Substitutions in a minibinder against endoribonuclease YbeY

The surface this binder covers on YbeY, an endoribonuclease from Bacillota, runs from the face of a beta sheet, across a long loop of mixed acidic and hydrophobic residues, to a cluster of histidines.

The target sequence is: MNDVKIYFENETDTTIDAAILDNMKRVIEKTVAEEYDGRSFEVSVTIVTNDKIRALNAEYRGKDAPTDVLSFPMDEFDDTSHVEPLGDVVISIERAKKQAEEYGHSLMRELCFLTAHSTLHLLGYDHENGDEERLIMEQKQEDILKSLNITRDI

The starting binder, 69 residues long, is: MFFLIHKLLKEFLESEDEKSKFTDEDGLEVYLEKDGDYVILSYRQKDGKKRRLYKKIEELKEMLDFVKR

Structure prediction before any mutation:
């Protein structure tokens, strides 16, 4: 059994519908449950502007440009806490809206996709080291969304 | 909020400081201390829970490099 405590913060003027927040939570819980048994985690989800994520991207990845999402993992702790910090998911609402429009699906679907993607990164998955790793990660993302009935509109 | 801890840790490892303490308006408290090749990192979440980490500097640098898109 896995409990995930999610600390949600919205640093933008865009209202995020409660249904979207609920689905993002379900995505994180499903993603973690497939990888870890019997552990509880904390995840911080922060919705930001392009300006904010650009600054983070420049500082932590050396890329002075906006991006859609960043993940900040935390290491395992040496105390006996029952709840472990997994890390941060940071999403640009502006890039998510633009990508939803470009791909022809809902903001709900896009935010959930970015959440699954970032949560897999927090769990140690990577897609920059070759085609095999990328395909594994992509398949996991799609399986998670399908299992939760978070499908593309139209 | 963990990206703030990433930032504080990165700045601390690049500094000559042996100890550092940070507190923000939302109640996040972060304490850092160098111990040879190791760092003590402890922090308190908004819910009052404390976490403590004692890790080699090299391992922490690897964590900081694993910030992904």
């Amino acid at each position: 059994m896995n409990d995930v405590k999610i600390y949600f913060e919205n640093e933008t003027d865009t209202t995020i519908d409660a249904a979207i927040l609920d689905n993002m939570k379900r995505v994180i819980e499903k993603t973690v449950a497939e990888e870890y048994d019997g552990r509880s985690f904390e995840v911080s989800v922060t919705i930001v502007t392009n300006d904010k994520i650009r600054a983070l991207n420049a500082e932590y990845r050396g890329k002075d440009a906006p991006t859609d999402v960043l993940s900040f993992p935390m290491d395992e702790f040496d105390d006996t806490s029952h709840v472990e910090p997994l890390g941060d998911v940071v999403i640009s609402i502006e890039r998510a809206k633009k990508q939803a429009e470009e791909y022809g699906h809902s903001l709900m679907r896009e935010l959930c996709f970015l959440t699954a993607h970032s949560t897999l990164h927090l769990l140690g998955y990577d897609h920059e080291n070759g085609d095999e790793e990328r395909l594994i990660m992509e398949q996991k993302q799609e399986d998670i969304l399908k299992s939760l009935n978070i499908t593309r509109d139209i | 909020m963990f990206f703030l801890i990433h930032k504080l840790l990165k700045e601390f490892l690049e500094s000559e400081d042996e100890k550092s303490k940070f507190t923000d308006e939302d109640g996040l408290e972060v304490y850092l201390e160098k111990d040879g090749d190791y760092v003590i990192l402890s922090y308190r979440q908004k819910d009052g829970k404390k976490r403590r980490l004692y890790k080699k500097i090299e391992e922490l640098k690897e964590m900081l490099d694993f910030v992904k898109r």

All structures and binding effects described here are computed predictions, not experimental results. Each variant is built on the current lead, initially the starting binder, and replaces it only if superior. Substitutions always refer to the binder.

Gln45Met + Leu53Tyr is far superior by the score and becomes the current lead. The starting binder has no reliable placement on YbeY. Now Tyr53, on the binder's fourth strand, lies against target Phe77, Asp79 and Pro85 and hydrogen bonds to the Val83 backbone, a natural job for a ring bearing a hydroxyl. Met45 makes no lasting contact, although the two effects are not separated.

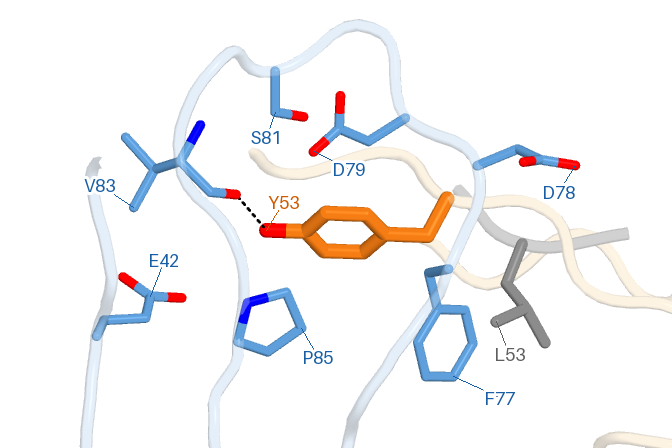
Leu53Tyr is shown with the old side chain gray, the new one orange, and target residues including Phe77, Val83 and Pro85 blue. Here and below, any dashes link polar atoms that lie close in one sampled model; the discussion ignores those that don't recur across predictions.

Phe3Glu + Met45Gln is inferior by the score. In the binder's first helix, Phe3 rests on target Leu56, Phe72 and Val90. Glutamate loses Val90 and brings a negative charge near target Glu11, plausibly a poor match for this largely hydrophobic patch. Gln45, meanwhile, gains contacts with target Tyr7 and Glu42.

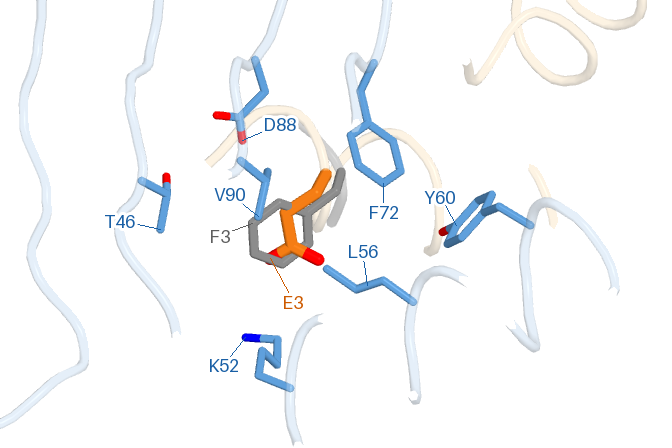
Phe3Glu is shown beside target Leu56, Phe72 and Val90.

Phe2Leu + Leu41Phe is far inferior by the score, and the binder can no longer be placed reliably. In the lead, Phe2 nestles among target Ser44, Met74, Pro85, Gly87 and Asp88, while Leu41 meets target Phe77. Leucine may underfill the first site, or phenylalanine may crowd the second.

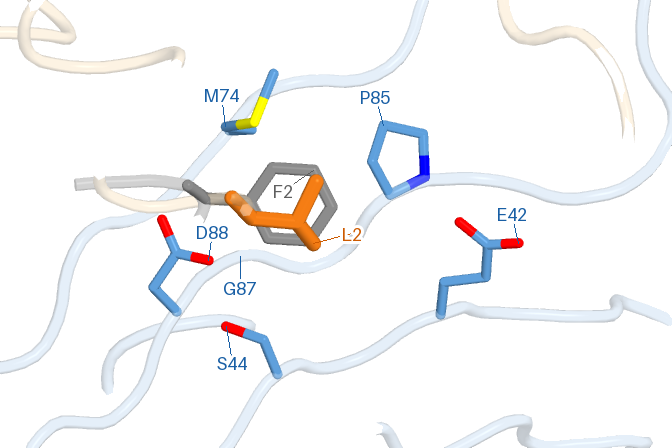
Phe2Leu appears among target Ser44, Met74, Pro85 and Asp88.

With Met1Gln + Lys68Trp, the design is far inferior by the score and its position uncertain. Met1 binds target Asp88 through its backbone, which glutamine could also do. Lys68, in the binder's tail, forms salt bridges with target Asp126 and Glu128, which a neutral indole cannot.

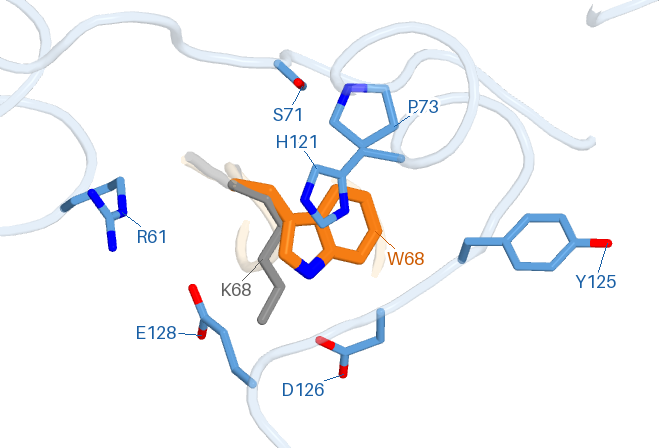
Lys68Trp is drawn with target His121, Asp126 and Glu128.

Tyr53Arg + Met63Tyr comes out inferior by the score. Arg53 keeps the tyrosine's contacts and adds salt bridges to target Glu42 and Asp79. Position 63, in the binder's second helix, trades target Pro73, Met74 and Phe77 for Asp75 alone. The lost hydrophobic packing may outweigh the new charge pairs.

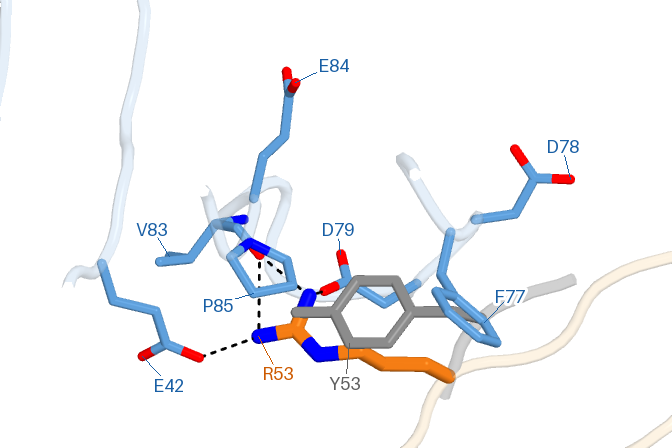
Tyr53Arg is shown with target Glu42, Phe77, Asp79 and Pro85.

Met45Gln + Tyr54Arg is superior by the score, and both substitutions are carried forward. The restored Gln45 contacts target Tyr7 and hydrogen bonds to Glu42. Arg54 preserves the backbone hydrogen bond with target Asp78 and adds a salt bridge to Asp79, suiting this acidic loop. Either change could account for the gain.

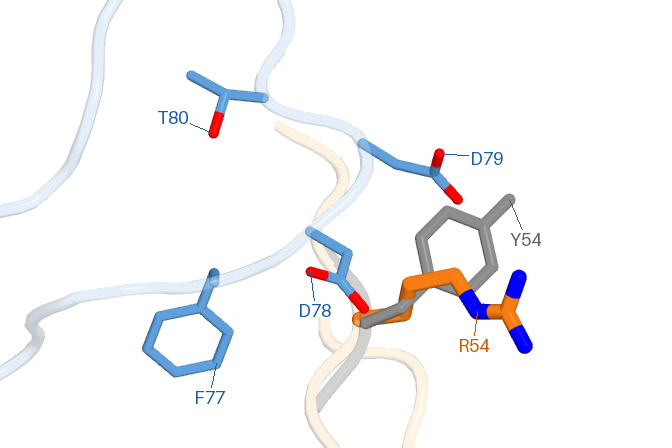
Tyr54Arg appears alongside target Asp78 and Asp79.

His6Thr + Lys10Asn is far inferior by the score, leaving no dependable binding mode. Binder His6 lies against target Tyr60, Phe72 and Pro73 and hydrogen bonds to the Pro73 backbone. Threonine may be too short to do the same. Binder Lys10 has no persistent contact to lose, though its part is not isolated.

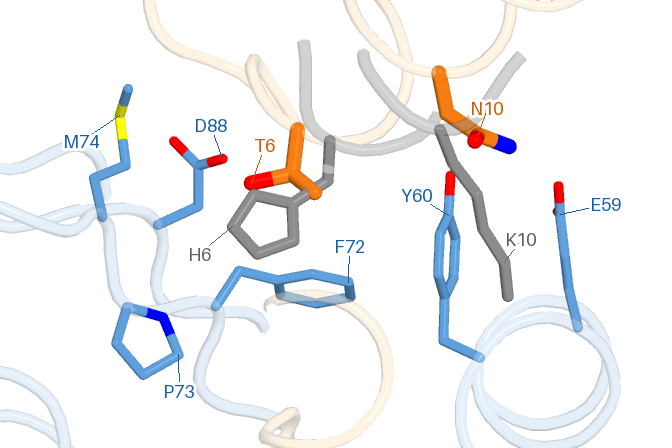
His6Thr + Lys10Asn is drawn with target Tyr60, Phe72 and Pro73.

Lys68His + Arg69Asp proves inferior by the score. His68 keeps the backbone bonds to target Ser71 but loses the salt bridge to Asp126. Asp69 exchanges a bridge with target Asp68 for one with Arg61, and sits near the like charge of Glu128. These mostly acidic surroundings seem to prefer a positive tail.

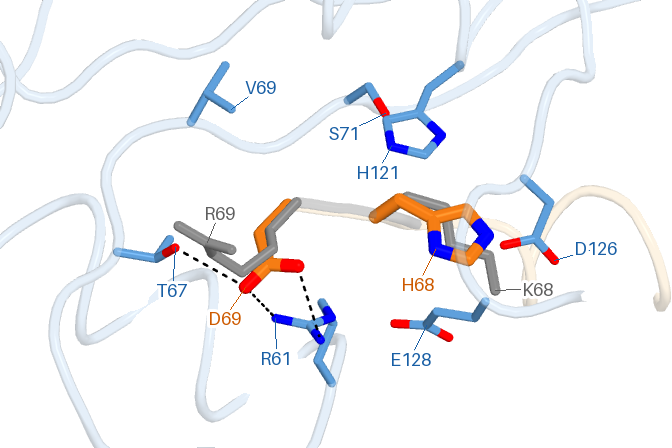
Lys68His + Arg69Asp is shown among target Arg61, Ser71, Asp126 and Glu128.

For Gln45Asp + Tyr53Arg, the result is far inferior by the score. Asp45 replaces a hydrogen bond to target Glu42 with likely repulsion, and binder Arg51 loses its salt bridge to that same glutamate. Arg53 retains the tyrosine's contacts, so the visible damage centers on target Glu42, though both substitutions may contribute.

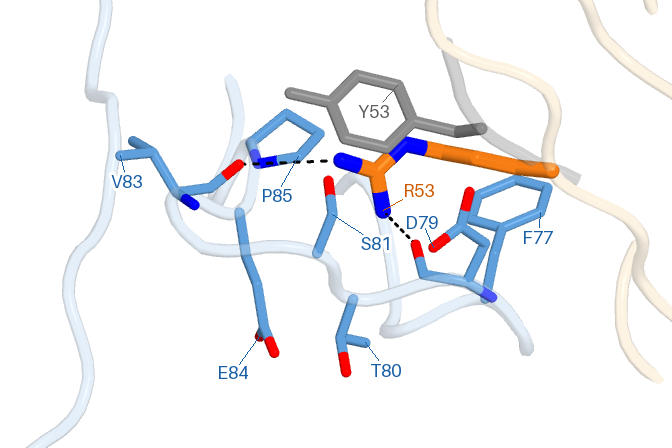
Tyr53Arg appears beside target Phe77, Asp79, Val83 and Pro85.

Phe3Val + Lys10Asn is superior by the score and becomes the current lead. Val3 stays on target Leu56 and Phe72 and now leans on Asp88, giving up Lys52, Val90 and a backbone bond to Tyr60. Asn10 only grazes target Tyr60. A large ring appears unnecessary at position 3, but the contacts do not explain the improvement.

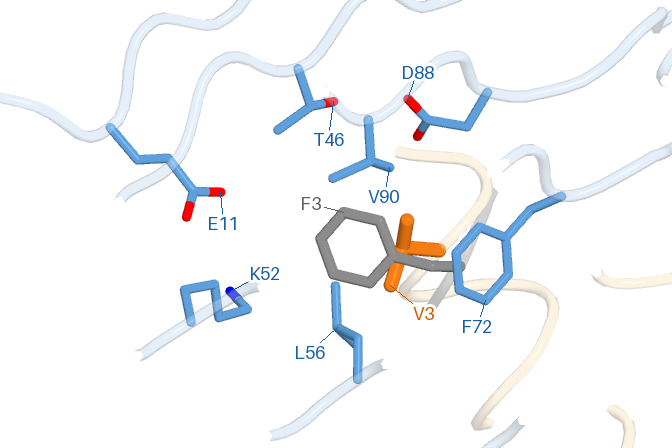
Phe3Val is drawn with target Leu56, Phe72, Asp88 and Val90.

Lys46Arg + Arg52Thr is far inferior by the score. Arg46 keeps the lysine's contact with target Tyr7 and salt bridge to Glu9, and adds a hydrogen bond to the Phe8 backbone. Either residue at position 52 merely brushes target Asp79, Thr80 and Ser81. Nothing in these contacts accounts for so large a drop.

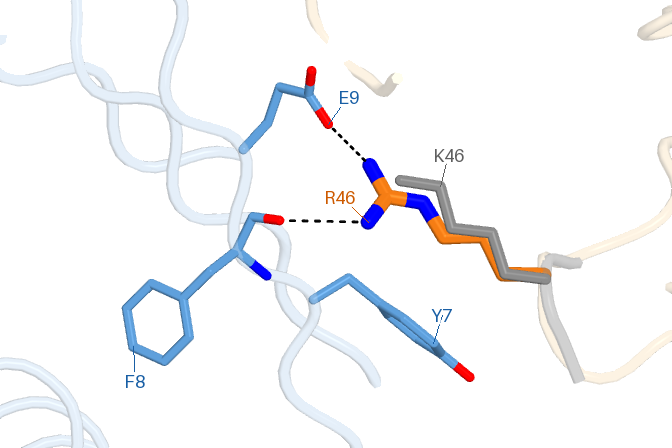
Lys46Arg is shown with target Tyr7, Phe8 and Glu9.

Glu14Asp + Lys68Pro gives a variant that is far inferior by the score and lacks a trustworthy placement. Binder Glu14 has no stable target partner. Proline at 68 removes the charge that pairs with target Asp126 and Glu128, and its constrained backbone, lacking an amide hydrogen, may disrupt bonding to Ser71.

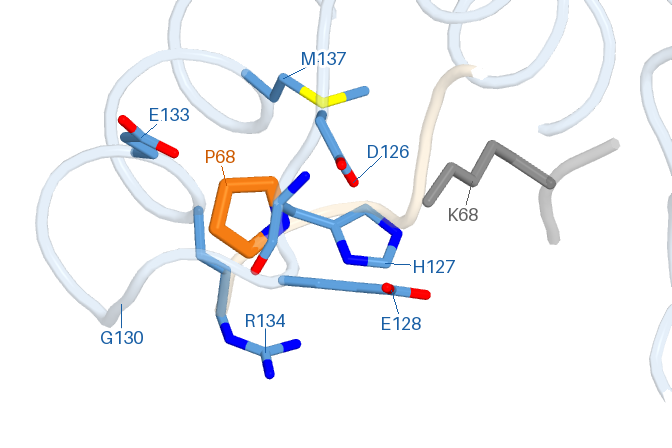
Lys68Pro, with the variant superimposed on the earlier design's pose, appears near target Asp126, His127 and Glu128.

Met63Phe + Phe66Lys is far inferior by the score, with no convincing complex. In the lead both residues touch target Pro73, with Met63 also covering target Met74 and Phe77, and Phe66 reaching target Gly124 and Asp126. A rigid ring may not fit where methionine bends, and lysine offers no flat packing surface.

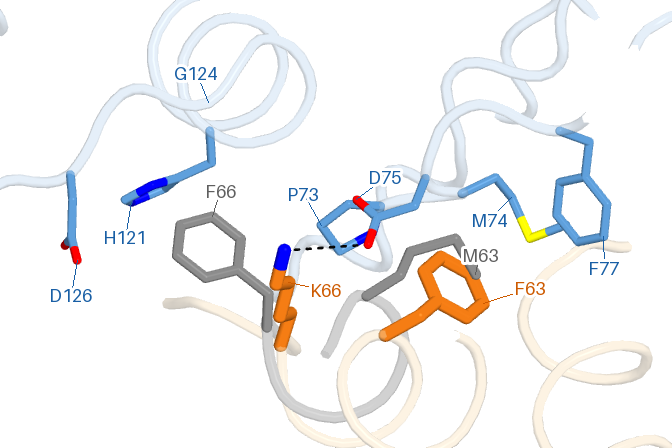
Met63Phe + Phe66Lys is drawn with target Pro73, Met74, Phe77 and Gly124.

Leu8Ala + Lys68Phe turns out far inferior by the score. Phe68 lies on target Pro73, His121 and Asp126 but forfeits both salt bridges, and binder Phe66 loses its own packing, perhaps displaced. Position 8 makes no consistent target contact either way, so any effect of alanine probably arises within the binder's fold.

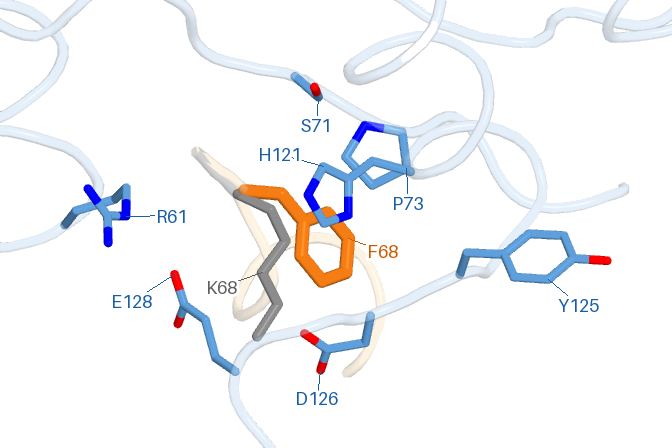
Lys68Phe is shown among target Pro73, His121, Asp126 and Glu128.

With Met63Asn + Arg69Lys, the binder is far inferior by the score and its placement doubtful. Short, polar asparagine seems ill suited to the hydrophobic patch under Met63. Lysine keeps the charge of Arg69, but may not reproduce both its hydrogen bond to target Thr67 and its salt bridge to Asp68.

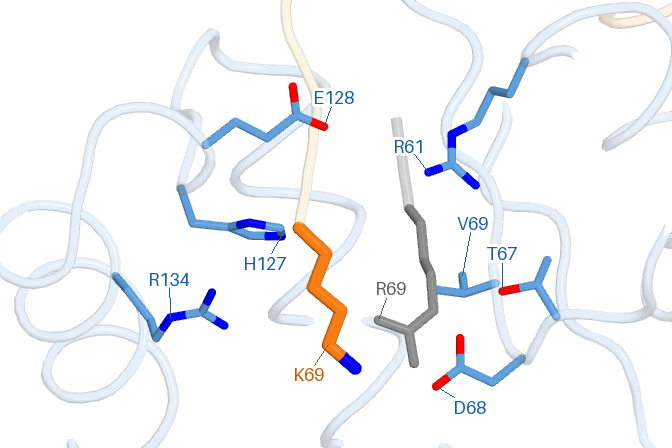
Arg69Lys, with the variant superimposed on the earlier design's pose, appears near target Thr67, Asp68 and His127.

Val3Leu + Lys68Phe is far inferior by the score. Leu3 makes the same contacts as valine, while Phe68 again gives up the bridges to target Asp126 and Glu128. Binder Met1 and Gln45 also lose hydrogen bonds to target Asp88 and Glu42, respectively. The repetition suggests that aromatic packing cannot replace the charge at 68.

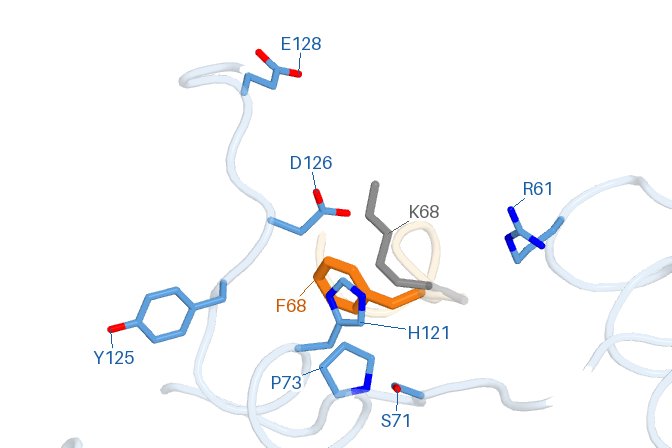
Lys68Phe is drawn beside target Ser71, Pro73, His121 and Asp126.

Tyr53Asn + Met63Tyr is far inferior by the score, and no binding mode is well defined. Both original residues press on target Phe77. Asparagine probably cannot span the loop surface that Tyr53 covers, and tyrosine at 63 has already failed once to keep methionine's contacts.

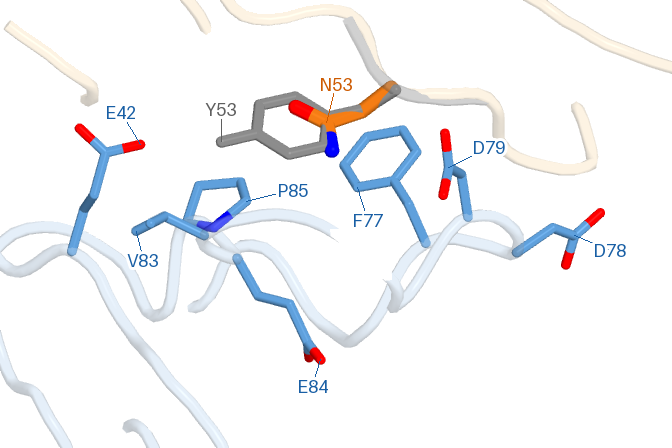
Tyr53Asn is shown with target Phe77, Asp79, Val83 and Pro85.

The best design overall carries Phe3Val + Lys10Asn + Leu53Tyr + Tyr54Arg, with glutamine back at position 45. It is far superior to the start by the score, and its interface is predicted with confidence.

Its sequence is: MFVLIHKLLNEFLESEDEKSKFTDEDGLEVYLEKDGDYVILSYRQKDGKKRRYRKKIEELKEMLDFVKR

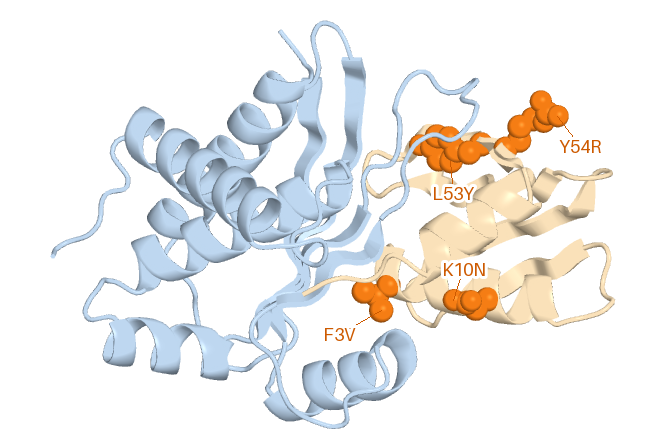
The whole final complex shows the target pale blue and the binder pale orange, with side chains that differ from the start as orange spheres.

Because the substitutions come in pairs, preferences at single positions remain inferences. The predictions favor a binder that grips the hydrophobic residues from target Phe72 to Pro85, using aromatic rings at binder positions 2 and 66, a small hydrophobic residue at 3, a hydrogen-bonding histidine at 6, leucine at 41, tyrosine at 53 and flexible methionine at 63.

Around that center, they favor partners for the target's acids: neutral Gln45 for target Glu42, Arg54 beside target Asp78 and Asp79, Lys68 for target Asp126 and Glu128, and Arg69 for target Asp68, with the tail's backbone free to bond to target Ser71 and the histidines. They disfavor designs with acidic residues at 3, 45 or 69, an aromatic or short polar residue at 63, or the lysine at 68 replaced. Even exchanges between lysine and arginine at 46 or 69 occur in far inferior variants, so keeping a charge or adding a contact does not ensure better predicted binding.